User: The target is the J domain of the co-chaperone HscB homolog from Burkholderia mallei: SHFDLFHLPARFALDEPTLDAAYRAVQSQVHPDRFAAAGDAQKRIAMQWATRANEAYQTLRDPLKRATYLLHL

The starting antibody Fv, with heavy-chain and light-chain variable domains, is: VH: QVQLVQSGAEVKKPGASVKVSCKAFGYSIKDDYIHWVRQAPGQGLEWVGWILAAAGHANYAQKFQGRVTMTRDTSISTAYMELSRLRSDDTAVYYCARYNILQQGLDIWGQGTMVTVSS VL: DIQMTQSPSSVSASVGDRVTIACRASESIDDSLNWYQQRPGKAPQLLIYAASNLASGVPSRFSGSGSGTDFTLTINSLQPEDFATYYCQQSDTTRWTFGGGTKLEIK

Co-folded model of the target and the binder:
């Protein structure tokens, strides 16, 4: 789940600074710039994870989107 | 090469505290989750908690809540675990480990720090 | 917290054998299950993640399967370096737990 990606419990209450730091931690490992010299397959995997991280972050940082996401888990 | 190097073995009496360090070489921990896992002699692995280095935010296993504190100093790329009110069943090897998001697990482990609690 | 139960607690096998190790979660963890290998006197090493994916550098004789509550690690054609203790671990984001371990010994 989006929560698992950030080491967060699947619940509505969350600490926004912790979410922001978790997002930075994920991005530091998967950002496409870190794979500039890598082969095409590695670049594709990194972009997929970077996209997942961004989608998860945008969903969880917004209380309405977070609540909606939790409802459909 | 990326490596985690831990502080040396400790011998403590019951009631004391211990602080174990975990220094990263070959990269900076500033945006990492660092986990701590312990192993009593002849026993299995037991998760203690993690710290998110950028925020200084930590999460602990229920059993250690109130006795463990995890901190870091990103300027020297070092994480710390402090365990207080030690008792004999805290005798264990304490490991730090790095979380790797691409492998969804702990891919780099320190060598372990033996903490012995005896009267 | 989610309890992880491994079986057997130990197994004796010969080089070349096929070995299967089981891990059961007390409630569904979907595929959030890792396997670690620990050789005597060494730190654990990640072997399998997300139930079935090999970690970097892990030989193809290792495989993982399962979802929900029941998981299996299989080692085909055992090699001398495979005699170690194996741990399953669930990756709930707030409270991770390990199984009790399975010691694989040479027969």
């Amino acid at each position: 789940s989006h929560f698992d990606l950030f080491h967060l419990p699947a619940r509505f209450a969350l600490d926004e600074p912790t979410l922001d730091a978790a997002y930075r931690a994920v991005q530091s490992q998967v950002h496409p710039d870190r794979f500039a010299a890598a082969g095409d397959a590695q670049k594709r995997i990194a972009m997929q994870w970077a996209t997942r991280a961004n989608e998860a972050y945008q969903t969880l940082r917004d209380p309405l989107k977070r609540a909606t996401y939790l409802l459909h888990l | 090469q990326v490596q985690l190097v831990q502080s040396g073995a400790e011998v403590k009496k019951p009631g004391a505290s211990v602080k174990v360090s975990c220094k990263a070489f070959g990269y900076s921990i500033k945006d990492d989750y660092i986990h701590w896992v312990r192993q009593a002699p002849g026993q299995g692995l037991e998760w203690v908690g993690w710290i998110l280095a950028a925020a200084g935010h930590a999460n602990y296993a229920q059993k250690f809540q109130g006795r463990v504190t995890m901190t870091r100093d990103t300027s020297i790329s070092t994480a710390y675990m402090e365990l207080s009110r030690l008792r004999s069943d805290d005798t264990a090897v304490y490991y730090c480990a790095r979380y790797n998001i691409l492998q969804q697990g702990l891919d780099i482990w320190g060598q372990g720090t033996m903490v012995t609690v005896s009267s | 917290d989610i309890q992880m139960t491994q079986s057997p607690s130990s197994v004796s096998a010969s080089v070349g054998d096929r070995v299967t190790i089981a891990c059961r979660a007390s409630e569904s963890i979907d595929d959030s299950l890792n396997w670690y290998q620990q050789r005597p006197g060494k730190a654990p090493q990640l072997l399998i993640y997300a139930a079935s994916n090999l970690a970097s550098g892990v030989p193809s004789r290792f495989s993982g399967s399962g979802s929900g509550t029941d998981f299996t690690l299989t080692i085909n054609s055992l090699q001398p370096e495979d005699f170690a203790t194996y741990y399953c671990q669930q990756s709930d984001t707030t409270r991770w737990t390990f199984g009790g371990g399975t010691k694989l010994e040479i027969k």

Where do they meet?

Reply: The site spans a target loop, H7 to P9, and the helical surface beside it. Heavy-chain Y33, H35, W50 and Y99 gather around target H7. CDR-H2 lies against target T18, A21 and A22, while CDR-H3 reaches target Q29 and a hydrophobic patch around W49. CDR-L3 meets target L8 and P9.

Numbering is sequential along each chain, and residues without a chain label belong to the target. All structures and binding effects here are computed predictions, and none is measured.

User: The first candidate is light-chain T94R, in CDR-L3, where threonine touches L8 and P9. Should it go into the affinity-maturation round?

Reply: Optional; predicted binding seems unaffected, so the starting design remains the current lead. Arginine keeps P9, loses L8 and sits near the positively charged R11. In this pose, its extra length seems to buy nothing.

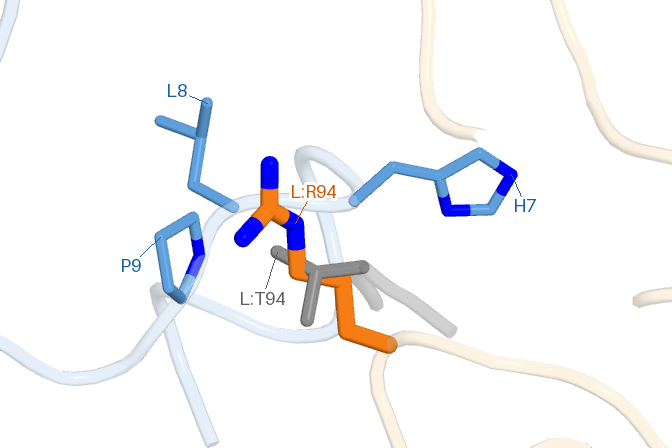
Light-chain T94R, with the old side chain in gray, the new one in orange, and target H7, L8 and P9 in blue. The close-ups each come from a single predicted structure, whose polar contacts are dashed; the text counts only contacts that most of the models share.

User: Heavy-chain I101, in CDR-H3, rests against V26, Q29 and W49, and its backbone hydrogen-bonds to Q29. Real talk, is I101P bad news for binding?

Reply: Yes, predicted binding suffers badly, and no reliable bound arrangement emerges. Proline restricts the backbone and lacks an amide hydrogen, so it may disrupt the bond to Q29 while also sacrificing isoleucine's hydrophobic fit.

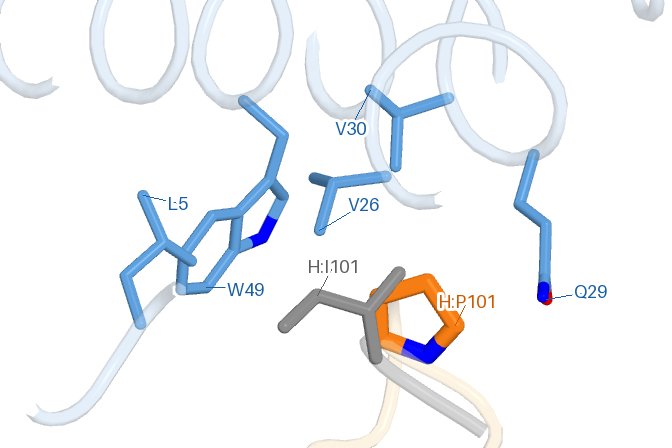
Heavy-chain I101P beside target V26, Q29, V30 and W49.

User: Heavy-chain Y99, also in CDR-H3, leans on H7 and bonds to Q29 through its backbone. Does Y99T favour binding or disfavour it?

Reply: Disfavours it, according to the prediction. The complex is too uncertain to read contacts from, but threonine's short, branched side chain may not reach far enough to cover H7.

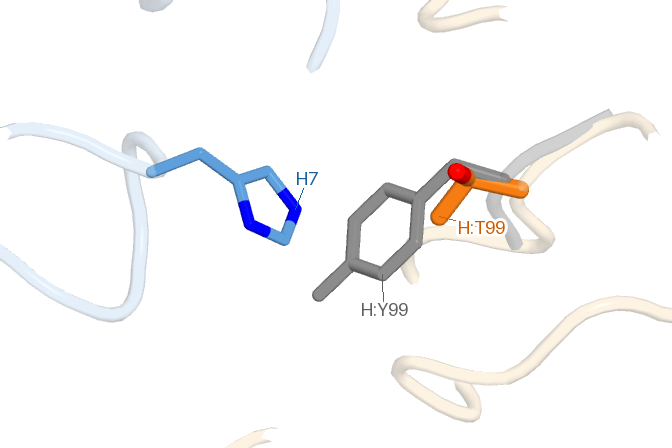
Heavy-chain Y99T next to target H7.

User: Heavy-chain Y99N puts an amide in place of that same ring against H7. Should it go into the maturation round?

Reply: No; it seems to undermine modelled binding, and tyrosine stays. Again the antibody's placement is unsure. A small polar side chain probably offers H7 too little surface to rest on.

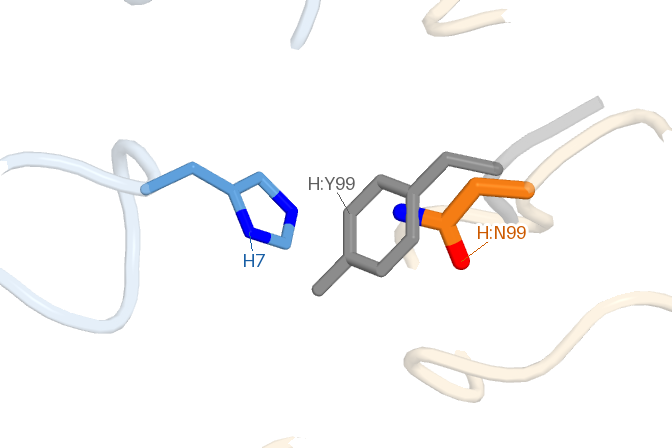
Heavy-chain Y99N with target H7.

User: In CDR-H1, heavy-chain Y33 hydrogen-bonds to the F6 backbone and touches H7, A22 and A25. Is Y33L bad news for binding?

Reply: Yes, computed binding falls sharply, with no dependable pose to inspect. Leucine's side chain cannot make that hydrogen bond, and it probably cannot span the loop and helix as the flat ring does.

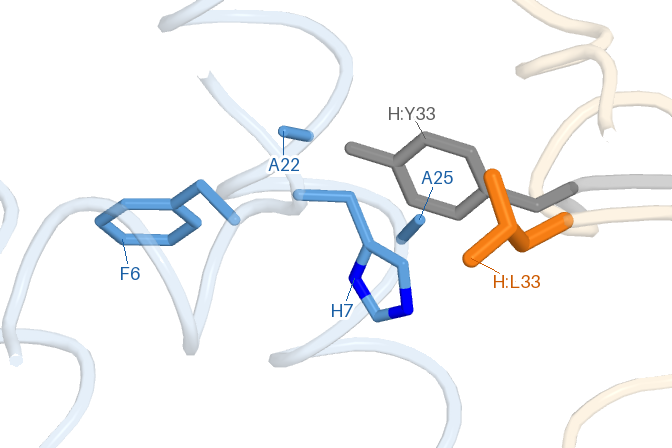
Heavy-chain Y33L among target F6, H7, A22 and A25.

User: Does heavy-chain Y33R, replacing the same tyrosine between F6 and the helix alanines, favour binding or disfavour it?

Reply: It is predicted to disfavour it, so the current lead stands. The geometry is unresolved. Arginine can donate hydrogen bonds, but a flexible, charged chain is likely a poor substitute for a rigid ring beside alanines.

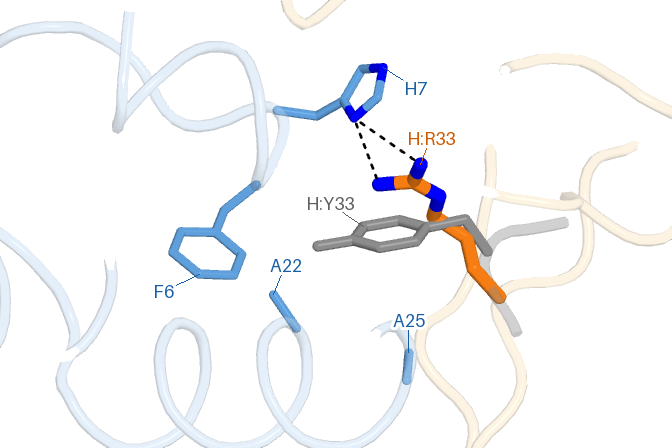
Heavy-chain Y33R facing target F6, H7, A22 and A25.

User: Back at the tyrosine that touches H7 and bonds to Q29, should heavy-chain Y99L go into the maturation round?

Reply: Yes; it seems to boost predicted binding, and this candidate becomes the current lead. Leucine keeps both interactions. Nearby, heavy-chain I101 gains contact with A25, and heavy-chain Q104 gives up W49 while forming a hydrogen bond to H7. Light-chain T94 loses its hold on P9. Leucine may be large enough to cover H7 yet compact enough to let its neighbours settle.

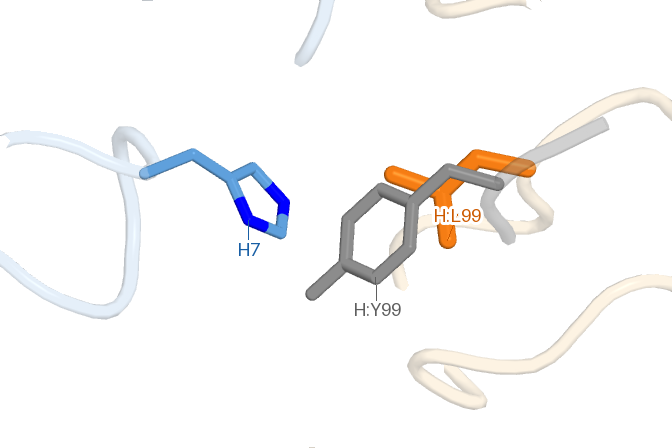
Heavy-chain Y99L alongside target H7.

User: In this lead, heavy-chain L102 in CDR-H3 sits against V30 and W49. Real talk, is L102F bad news?

Reply: Yes, binding is expected to suffer greatly, so leucine stays. No trustworthy complex is predicted. Phenylalanine is hydrophobic too, which suggests that the trouble is shape: its broad, stiff ring may not fit the patch.

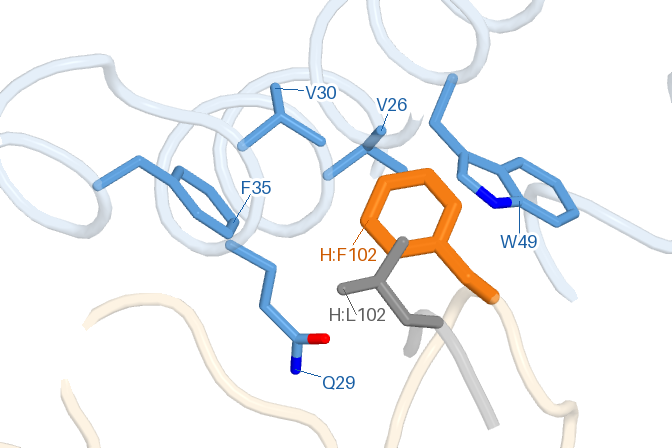
Heavy-chain L102F near target V26, Q29, V30, F35 and W49.

User: Heavy-chain L99 now supplies the H7 contact and the backbone bond to Q29. Does L99H favour binding or disfavour it?

Reply: Neither, it seems from the prediction, and the current lead keeps leucine. Histidine preserves both interactions, plausibly because it is also medium-sized. Elsewhere, heavy-chain D31 loses S28, heavy-chain I101 loses A25, and heavy-chain Q104 loses its bond to H7. Those last two contacts arrived with leucine, so they alone do not explain its advantage over tyrosine.

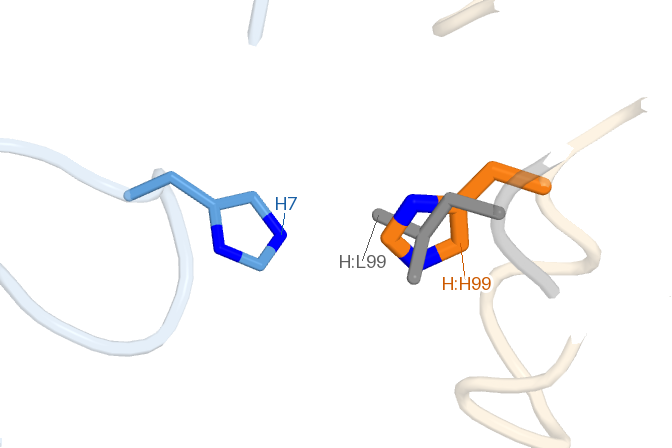
Heavy-chain L99H beside target H7.

User: Heavy-chain Q104, in CDR-H3, hydrogen-bonds to H7 in the current lead. Should Q104F go into the maturation round?

Reply: No; it seems to undermine computed binding severely, leaving the docking uncertain. Phenylalanine cannot form that bond, but the previous candidate lost it at no evident cost. A bulky nonpolar ring crowding the area around H7 is the likelier cause.

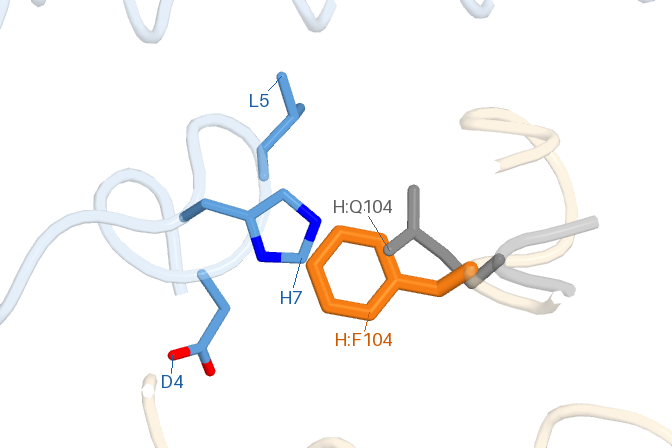
Heavy-chain Q104F with target D4, L5 and H7.

User: Over in CDR-H2, heavy-chain L52 lies on A21 and A22. Is L52F bad news for binding?

Reply: Yes, modelled binding drops steeply, and the new contacts cannot be assigned reliably. Alanines let a partner come very close to a helix, so a larger ring may hold the surfaces apart.

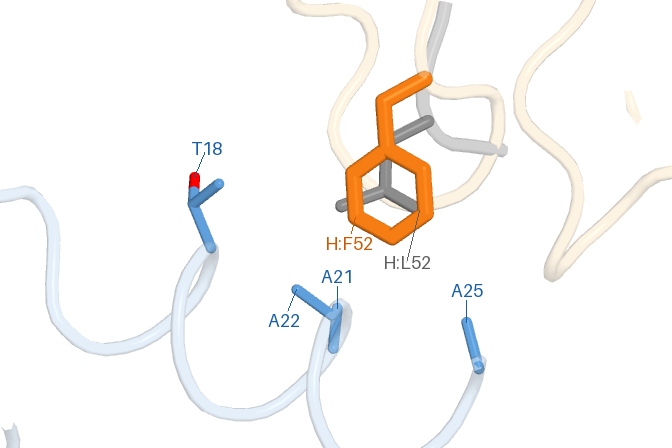
Heavy-chain L52F opposite target T18, A21, A22 and A25.

User: With heavy-chain L99 in place, light-chain T94 only grazes H7, L8 and P9. Does T94R favour binding or disfavour it here?

Reply: Favours it, in the prediction, and the change joins the current lead. Arginine now lies along all three residues and hydrogen-bonds to the H7 backbone, while heavy-chain A55 picks up T18. Its reach probably closes a gap that threonine leaves. The same change was neutral in the starting design, so its value appears to depend on heavy-chain Y99L.

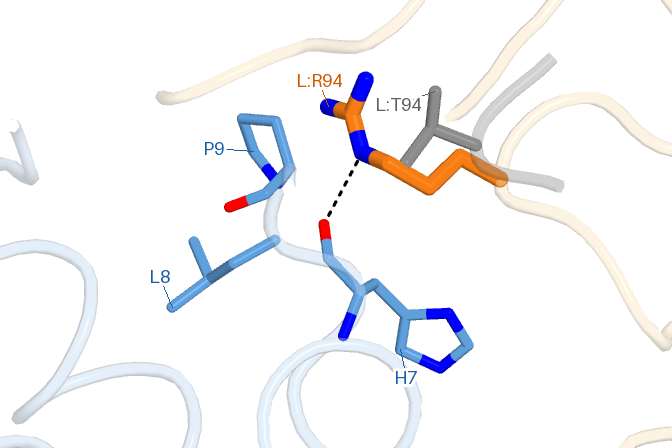
Light-chain T94R by target H7, L8 and P9.

User: Heavy-chain L52M exchanges the leucine on A21 and A22 for an unbranched side chain. Should it go into the maturation round?

Reply: No; predicted binding is much weaker, and no convincing pose appears. Methionine is close to leucine in volume, so excess bulk cannot be the whole story here. Leucine's branched shape may be what matches this shallow surface.

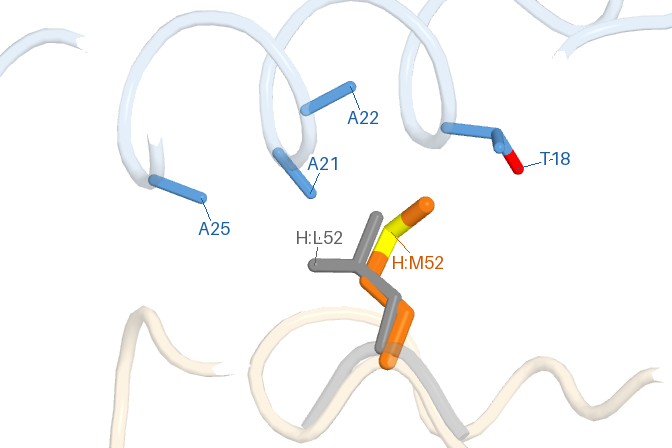
Heavy-chain L52M near target T18, A21, A22 and A25.

User: Heavy-chain D31, in CDR-H1, now touches R24 and S28 and forms a salt bridge with R24. Real talk, is D31R bad news?

Reply: Yes, expected binding suffers heavily, so aspartate stays. Arginine keeps S28 but loses R24, and light-chain R94 slips off L8. The charge reversal likely turns an attraction to R24 into repulsion.

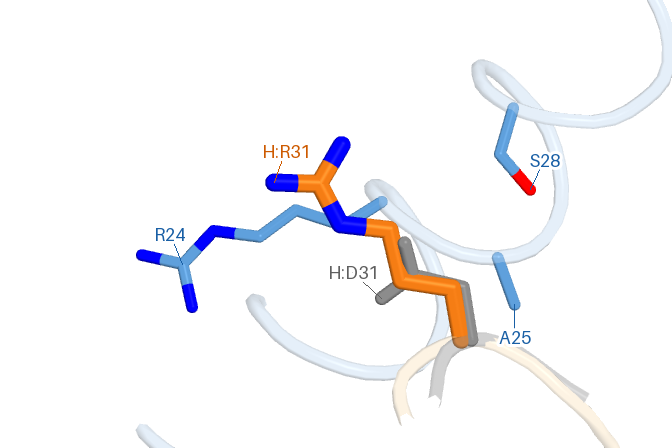
Heavy-chain D31R with target R24, A25 and S28.

User: Heavy-chain L102 currently contacts V30, F35 and W49. Does L102M favour binding or disfavour it?

Reply: It is computed to favour it, making this candidate the current lead. Methionine retains those partners and extends to I45 and A46. Its slender, flexible chain can probably thread farther into the hydrophobic patch, adapting where phenylalanine's ring cannot.

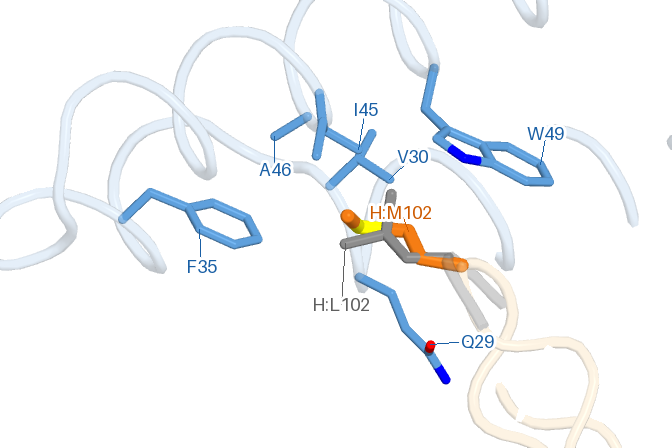
Heavy-chain L102M among target V30, F35, I45, A46 and W49.

User: Heavy-chain L52A trims the side chain on A21 and A22 to a methyl group. Should it go into the maturation round?

Reply: No; it seems to undermine predicted binding drastically. The bound structure is doubtful, but alanine presumably leaves a gap against the helix. With larger, smaller and unbranched replacements all faring poorly, a specific fit for leucine is the simplest reading.

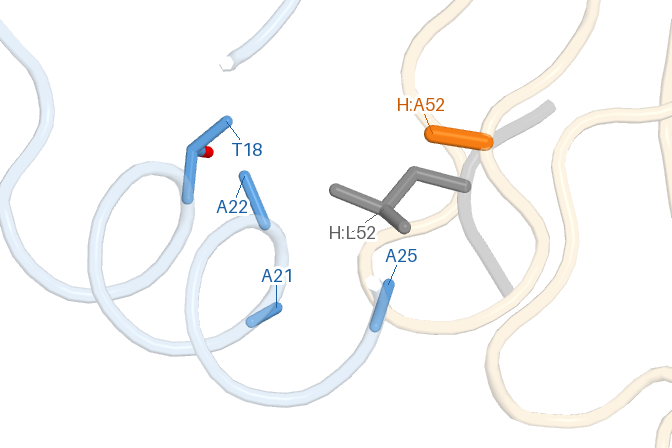
Heavy-chain L52A facing target T18, A21, A22 and A25.

User: Heavy-chain D31N replaces the aspartate that touches S28 and pairs with R24. Is that bad news for binding?

Reply: No, the prediction is neutral news, and the current lead is unchanged. Asparagine keeps contact with R24 and S28 without the salt bridge. That bridge therefore looks dispensable, and arginine's penalty here more likely comes from its positive charge or bulk.

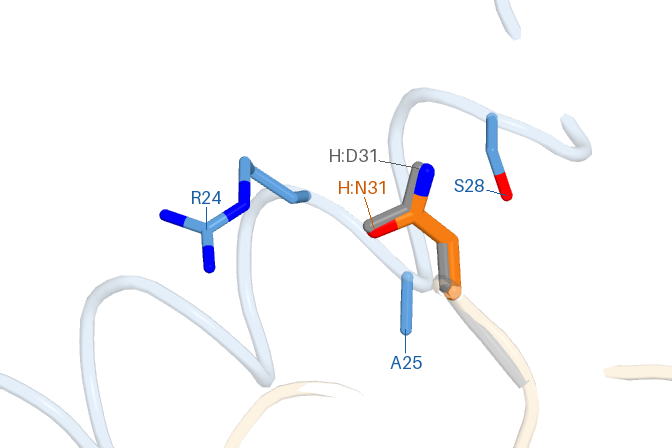
Heavy-chain D31N beside target R24, A25 and S28.

User: Which candidate comes out best overall?

Reply: The one carrying heavy-chain Y99L/L102M and light-chain T94R: VH: QVQLVQSGAEVKKPGASVKVSCKAFGYSIKDDYIHWVRQAPGQGLEWVGWILAAAGHANYAQKFQGRVTMTRDTSISTAYMELSRLRSDDTAVYYCARLNIMQQGLDIWGQGTMVTVSS VL: DIQMTQSPSSVSASVGDRVTIACRASESIDDSLNWYQQRPGKAPQLLIYAASNLASGVPSRFSGSGSGTDFTLTINSLQPEDFATYYCQQSDTRRWTFGGGTKLEIK

It is predicted to bind far better than the starting design, and its interface is modelled with confidence.

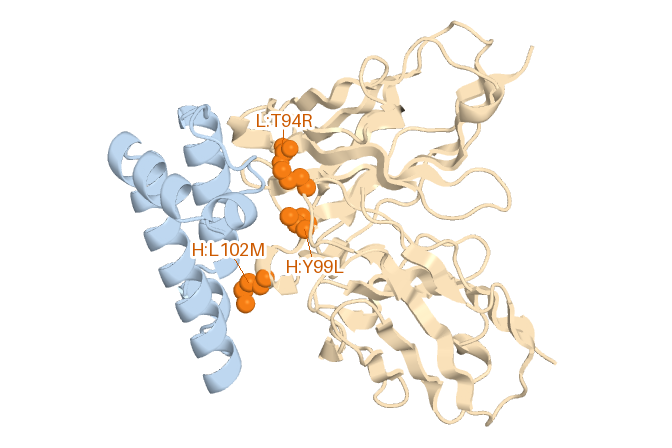
The whole final complex, with the target in pale blue, the binder in pale orange, and side chains that differ from the start as orange spheres.

User: So what does this target want from a binder?

Reply: The predictions favour a close, uncrowded fit around H7. That means tyrosine at heavy-chain 33, bonding to the F6 backbone, a medium-sized leucine or histidine at heavy-chain 99, and glutamine at heavy-chain 104. With heavy-chain L99 present, arginine at light-chain 94 adds a bond to the H7 backbone. Heavy-chain W50 also touches H7, though no candidate varies it.

On the helices, they favour hydrophobic side chains of particular shapes: heavy-chain L52 on A21 and A22, heavy-chain I101 on V26 and W49 with its backbone bonded to Q29, and flexible heavy-chain M102 reaching I45 and A46. Beside R24, heavy-chain 31 can be aspartate or asparagine.

Among heavy-chain positions, the predictions argue against phenylalanine at 52, 102 or 104, methionine or alanine at 52, proline at 101, small polar residues at 99, leucine or arginine at 33, and arginine at 31.